# A minibinder on a winged helix-turn-helix surface

The surface this binder covers spans a helix, neighboring strands and loops of its target, a bacterial winged helix-turn-helix domain-containing protein. The 80-residue minibinder lays its first helix across that surface and pairs its fourth strand with a target strand.

Target: MMERKPPIVTGQCAEVLSLIRQHQPILSFVLTAEHAIPEAAARVHNLRAKGYNIVTTIHQTVVFRGVERHNVASYSLDTPAWPRPGFFESDREDANG

Starting binder: SLALFKLVKEAFKDEFAAIFANKPISVDIERREESEDIINVTITTKYIEDGKPKTFIVRIRIEKKGKPIFVRINVNIEPN

The predicted pose of the binder on its target:
Amino acid sequence: MMERKPPIVTGQCAEVLSLIRQHQPILSFVLTAEHAIPEAAARVHNLRAKGYNIVTTIHQTVVFRGVERHNVASYSLDTPAWPRPGFFESDREDANG
Amino acid sequence: SLALFKLVKEAFKDEFAAIFANKPISVDIERREESEDIINVTITTKYIEDGKPKTFIVRIRIEKKGKPIFVRINVNIEPN
Repeated sequence: MMERKPPIVTGQCAEVLSLIRQHQPILSFVLTAEHAIPEAAARVHNLRAKGYNIVTTIHQTVVFRGVERHNVASYSLDTPAWPRPGFFESDREDANG
Repeated sequence: SLALFKLVKEAFKDEFAAIFANKPISVDIERREESEDIINVTITTKYIEDGKPKTFIVRIRIEKKGKPIFVRINVNIEPN
């Protein structure tokens, strides 16, 4: 089987991917508020569609700069970062358990 | 476990908005519980791109392992 290569990623999708790699786990509001990526969730969605193995963790409570926030999402890359297990398989219901 | 899904949905409101951003012509949501702490959700959306139907399948696995809650999301595009 020929080895497959990660897709070319540009623009804010590349920026989000780079920030996750550098700072994971990275809080979703850090992407939107501190890195000026207002549609960060859409970028994460597109990266997942391209096969990136991005895991979301929900934190019940986070204190950031003295402010308590609830149910905050963070993003990280799991192993392998690309492709996620099962990305190329036809039956995906339980492949990534 | 419905409470677990609602909590994830609130925390993920922007991600869910992104799933529906292409204005799908149909949406199917299937929820399957493996246990009180493990839920699988499959969201199938269909939309028209360049005059052709496209299908996105978003498989979400939610696992409560104490704190925090882990969510895995897999996105696939089916060819027609």

All structures and binding effects here are computed, not measured. Each design makes one mutation in the template, the best binder so far.

## 1. R61S

Q: Binder R61, on strand 3, has no steady target contact. Does R61S weaken predicted binding?

A: Yes, greatly. The variant cannot be placed reliably on the target, a loss the contacts don't explain. R61 stays.

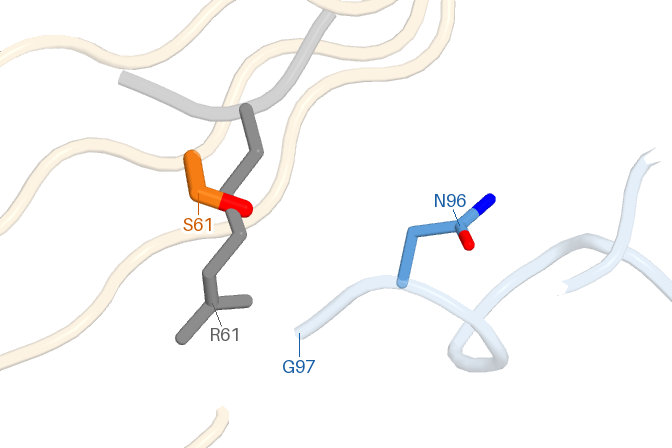
R61S overlaid on the template's pose near target N96 and G97, with the old side chain gray, the new orange and target residues blue. Here and below, any dashes link polar atoms that lie close in one sampled model; a bond that most other predictions lack is treated as absent in the text.

## 2. R72M

Q: Binder R72, on strand 4, touches target V55 and forms a salt bridge with target D78. Does R72M improve predicted affinity?

A: No, it is far poorer, with no convincing binding mode. Losing the charge pair is the likely cause. R72 stays.

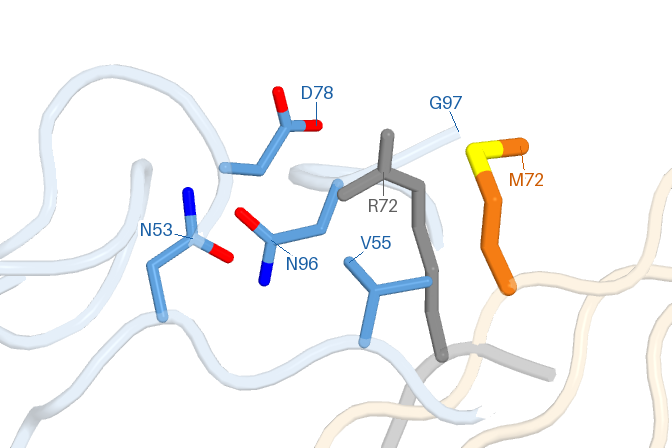
R72M overlaid on the template's pose near target N53, V55 and D78.

## 3. F56Q

Q: Binder F56, on strand 3, makes no lasting target contact. Does F56Q increase predicted binding, decrease it or leave it unchanged?

A: It increases greatly. Glutamine hydrogen-bonds to target H45, which apparently outweighs contacts lost by binder E15 and V75. This becomes the template.

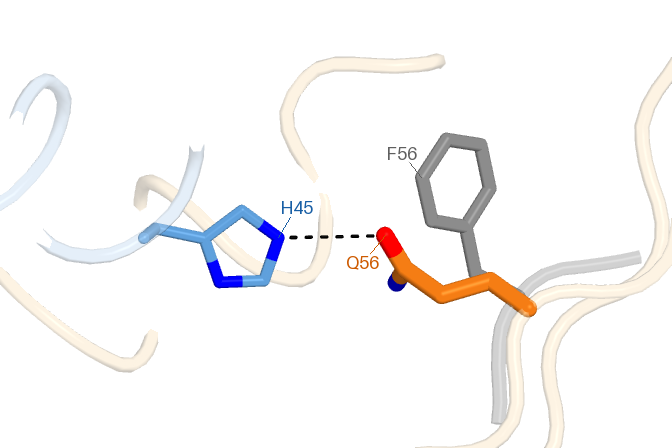
F56Q beside target H45.

## 4. A11T

Q: Binder A11, on helix 1, rests against target I58 and N71. Does A11T destabilize the modelled complex?

A: No, it becomes more stable. Threonine keeps the contact with target I58, while binder L7 now reaches target N71, perhaps reflecting a better-seated helix. A11T is carried forward.

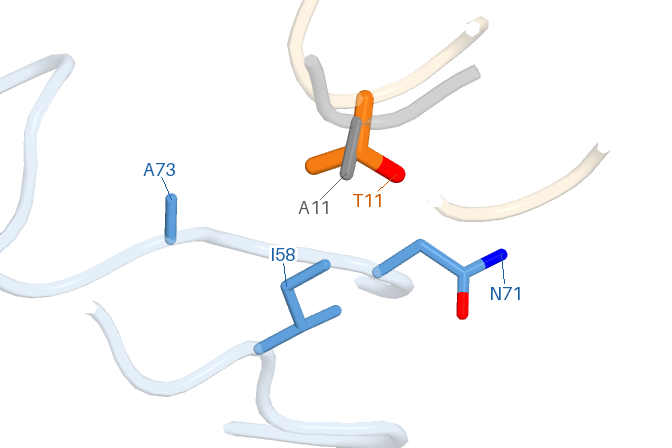
A11T with target I58, N71 and A73.

## 5. R72K

Q: Binder R72 now hydrogen-bonds to target N53 and pairs with target D78. Does R72K beat the template's predicted affinity?

A: No, it is about equal. Lysine keeps both interactions and touches target V55. Set beside methionine, this suggests that positive charge is what matters. R72 stays.

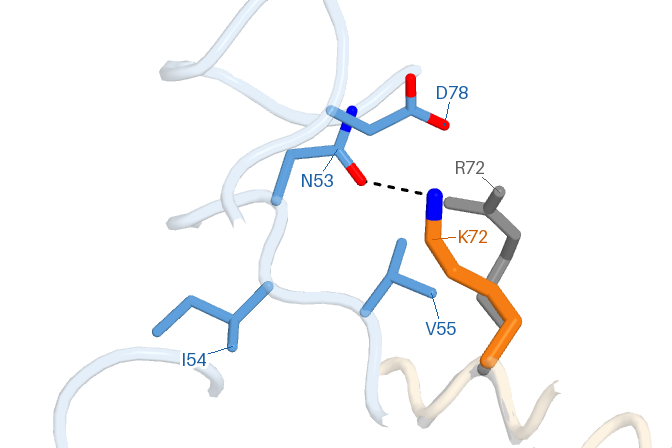
R72K with target N53, V55 and D78.

## 6. N74E

Q: Binder N74, on strand 4, lies against target R84. How does N74E affect predicted binding?

A: It is essentially unchanged. Target R84 gains a salt bridge to the glutamate and a hydrogen bond to binder V75's backbone. Binder R59 loses its salt bridge to target D91, possibly offsetting this. N74 stays.

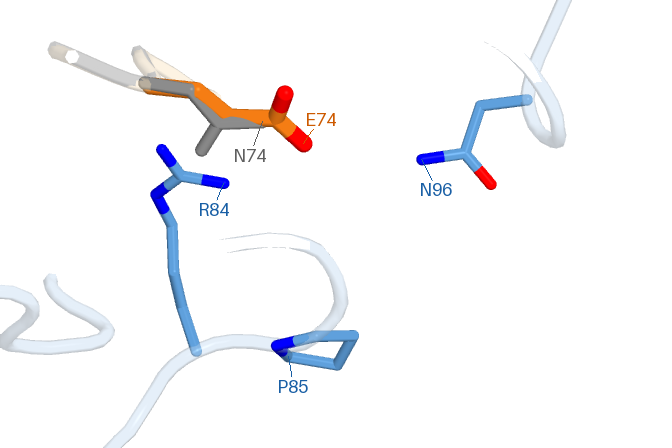
N74E with target R84, P85 and N96.

## 7. K67F

Q: Binder K67, in a loop, grazes target I58 and Q60. Does K67F make the predicted association less stable?

A: No, stability is about the same. The ring settles against target I58, H59 and Q60, but binder V8 loses touch with target I58, perhaps an even trade. K67 stays.

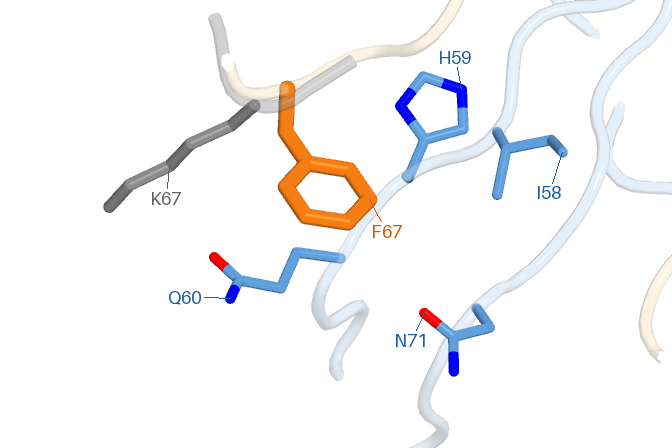
K67F with target I58, H59 and Q60.

## 8. E15Y

Q: Binder E15, on helix 1, touches target A41 and hydrogen-bonds to target Y75. Is E15Y predicted to be a weaker binder?

A: Yes, far weaker, and no dependable pose emerges. A bulky, neutral ring probably cannot replace the carboxylate here. E15 stays.

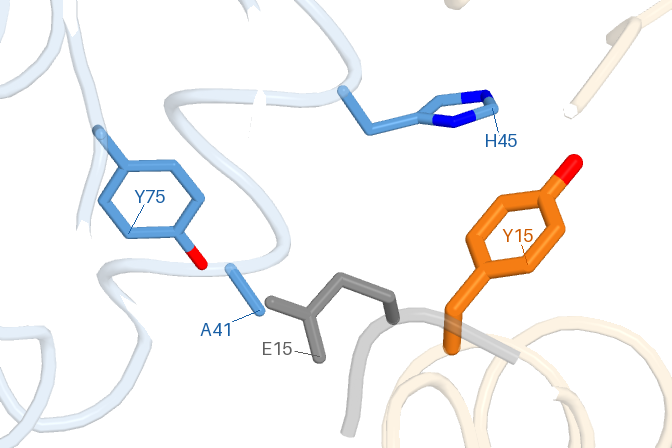
E15Y overlaid on the template's pose near target A41, H45 and Y75.

## 9. F70I

Q: Binder F70, on strand 4, leans on target T57. Does F70I give better predicted affinity?

A: No, about equal. Isoleucine covers the same residue, so a ring seems unnecessary. Binder K67 gains a backbone hydrogen bond to target Q60, while binder R59's bridge to target D91 disappears. F70 stays.

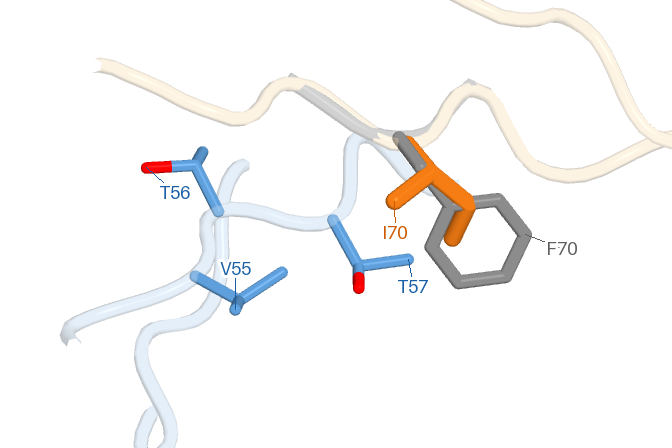
F70I with target V55, T56 and T57.

## 10. E15W

Q: E15W replaces the binder glutamate that contacts target A41 and Y75. Does predicted binding rise, fall or hold?

A: It falls sharply, leaving the binder's placement uncertain. As with tyrosine, added bulk and lost charge are both plausible causes. E15 stays.

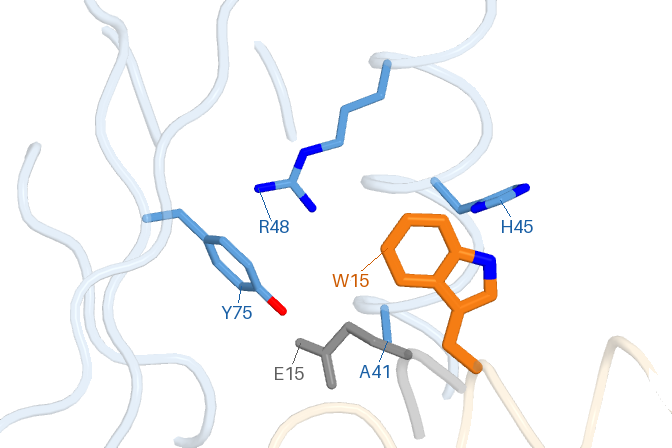
E15W overlaid on the template's pose near target A41, H45, R48 and Y75.

## 11. I77M

Q: Binder I77, on strand 4, only brushes target A49. Does I77M make the modelled association less stable?

A: Yes, it does. Methionine finds no steady target contact. So faint a lost contact explains little, though β-branched isoleucine may support the strand better. I77 stays.

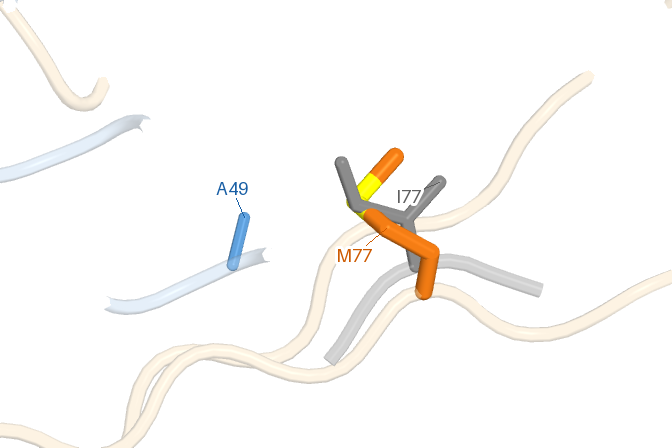
I77M near target A49.

## 12. L7A

Q: Binder L7, on helix 1, touches target N71. Does L7A weaken predicted binding?

A: No, it is about the same. That contact goes, as does binder R59's bridge to target D91, suggesting neither contributes much. L7 stays.

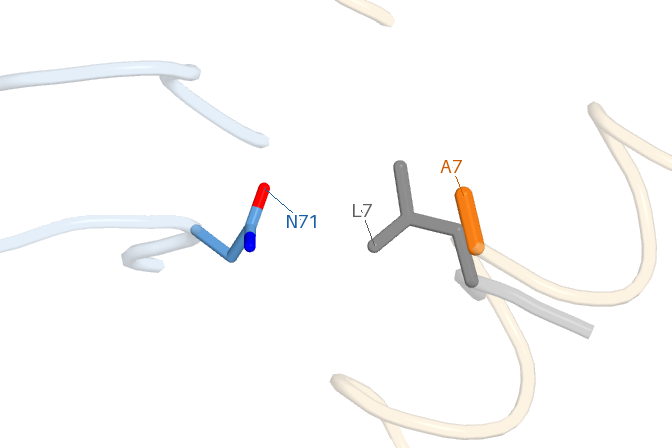
L7A near target N71.

## 13. N74Q

Q: N74Q lengthens the binder amide resting on target R84. Is predicted affinity better?

A: No, roughly equal. Glutamine keeps that contact. Backbone hydrogen bonds seem to trade off: binder V75 gains one to target R84, and binder I73 loses one to target R48. The bridge to target D91 also goes. N74 stays.

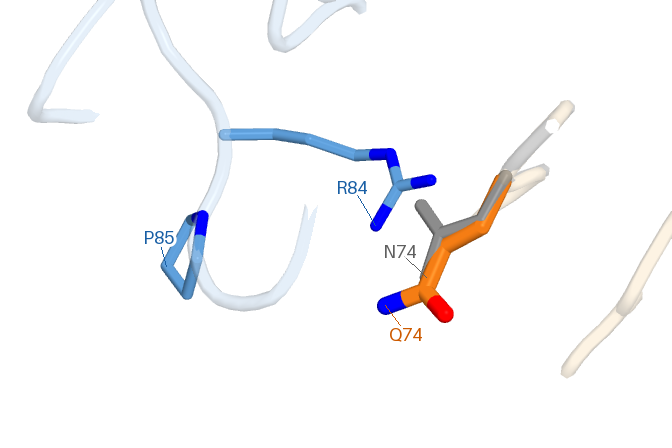
N74Q with target R84 and P85.

## 14. I57M

Q: Binder I57, on strand 3, skims target D91. What does I57M do to predicted binding?

A: It leaves it about unchanged. Methionine skims target E93 instead, and binder R59's bridge to target D91 is lost. These contacts look peripheral. I57 stays.

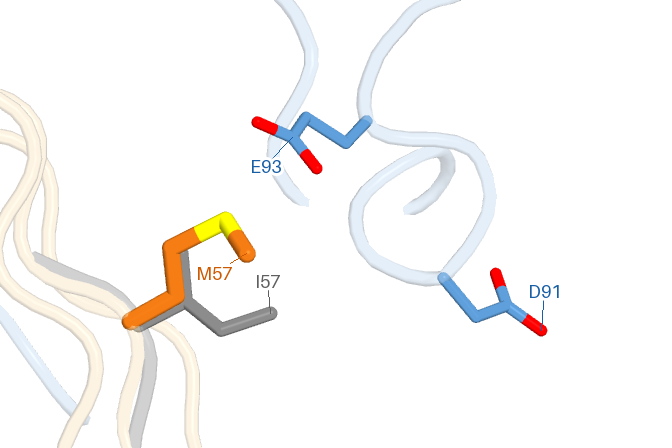
I57M with target D91 and E93.

## 15. F12L

Q: Binder F12, on helix 1, presses against target T56 and I58. Does F12L destabilize the predicted complex?

A: No, it stabilizes it. Leucine keeps both contacts, and binder E15 gains a hydrogen bond to target T56, although binder A18 leaves target A42. The smaller side chain may give the glutamate room. F12L joins the template.

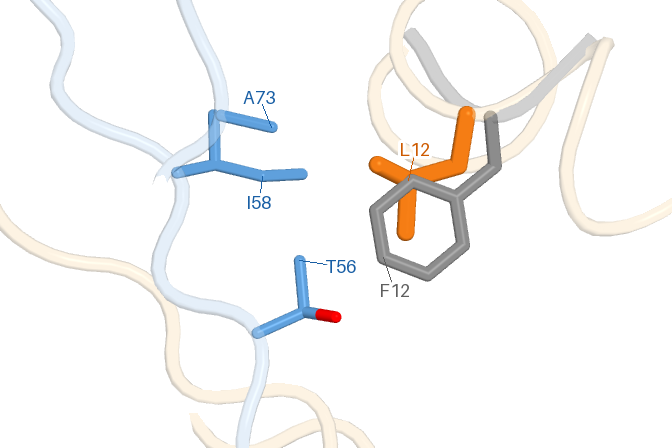
F12L with target T56, I58 and A73.

## 16. Q56L

Q: Binder Q56 hydrogen-bonds to target H45. Is Q56L expected to bind more weakly?

A: Yes, much more weakly. Leucine hardly reaches the histidine, and the binder shifts. Its A18 regains target A42, but its E15 loses the hydrogen bond to target Y75 and its V75 leaves target H45. Since phenylalanine also fares poorly, this site likely needs a polar partner. Q56 stays.

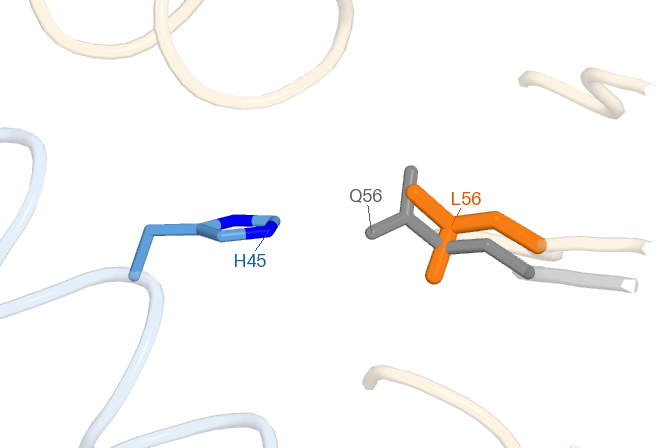
Q56L beside target H45.

## 17. A18L

Q: Binder A18, on helix 1, sits against target H45. Does A18L improve computed affinity?

A: No, it is about equal. Leucine contacts target A41 and A42 instead. Binder E15 also meets target A41, but gives up its salt bridge to target R48, hydrogen bond to target T56 and packing against target Y75. Gains and losses may cancel. A18 stays.

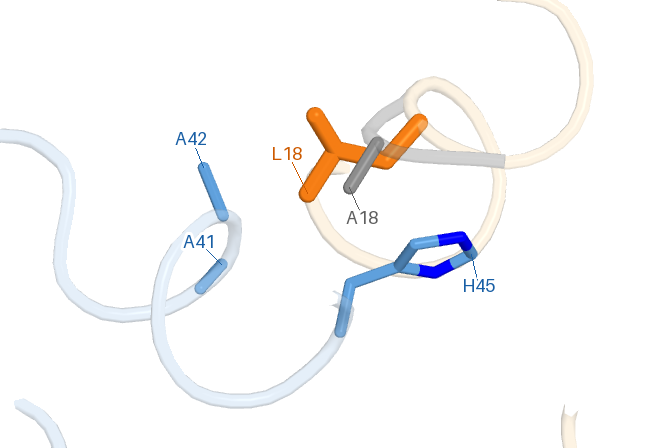
A18L with target A41, A42 and H45.

## 18. N74T

Q: N74T puts a β-branched residue where the binder's asparagine meets target R84. Is predicted binding increased, decreased or unchanged?

A: Effectively unchanged. Threonine makes the same contact, as do glutamate and glutamine, so the position appears tolerant of polar side chains. N74 stays.

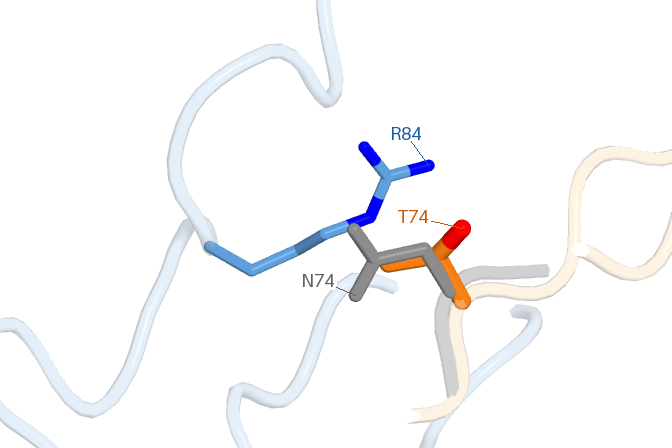
N74T beside target R84.

## 19. L7R

Q: L7R adds a charge where the binder's leucine touches target N71. Is the modelled association less stable?

A: No, stability is similar. Arginine hydrogen-bonds to target N71, and binder K67 meets target Q60. With alanine also neutral, this side chain seems to matter little. L7 stays.

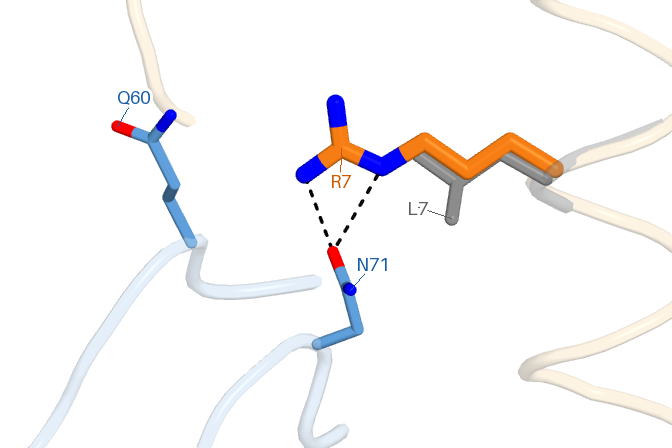
L7R with target Q60 and N71.

## What this target wants

The best design carries A11T+F12L+F56Q and is predicted to bind far better than the start, with a confidently modelled interface.

Final binder: SLALFKLVKETLKDEFAAIFANKPISVDIERREESEDIINVTITTKYIEDGKPKTQIVRIRIEKKGKPIFVRINVNIEPN

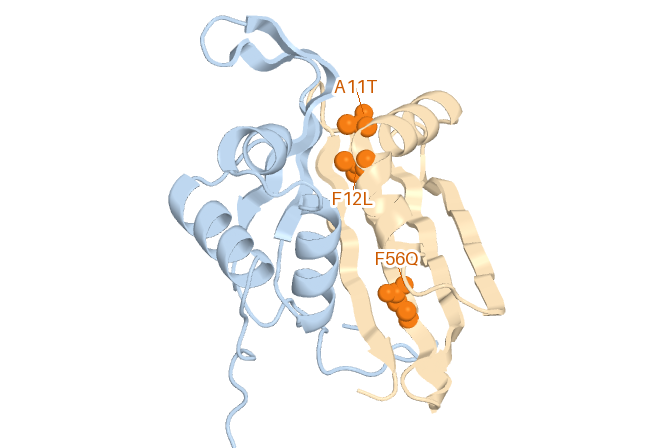
The final complex, with the target pale blue, the binder pale orange and side chains that differ from the start as orange spheres.

The modelled interface rests on strand pairing, with the backbones of binder I69 and V71 bonded to target I58 and T56. Further along, binder I73 and V75 lie against the target helix, and binder N76 hydrogen-bonds to target R84 and F87. These binder positions are not varied here.

Around that frame, the predictions favor three polar anchors on the binder: glutamine at 56 for target H45, glutamate at 15 for target R48, T56 and Y75, and arginine or lysine at 72 for target D78. Over target I58, they favor moderately sized side chains, threonine at binder position 11 and leucine at 12.

Binder positions 7, 18, 57, 67, 70 and 74 tolerate the mutations tried, and extra contacts there bring no clear predicted gain. The predictions argue against aromatics at binder position 15 and hydrophobic replacements at 56 or 72. They also favor keeping binder R61 and I77, a reminder that a residue with little target contact is not always free to change.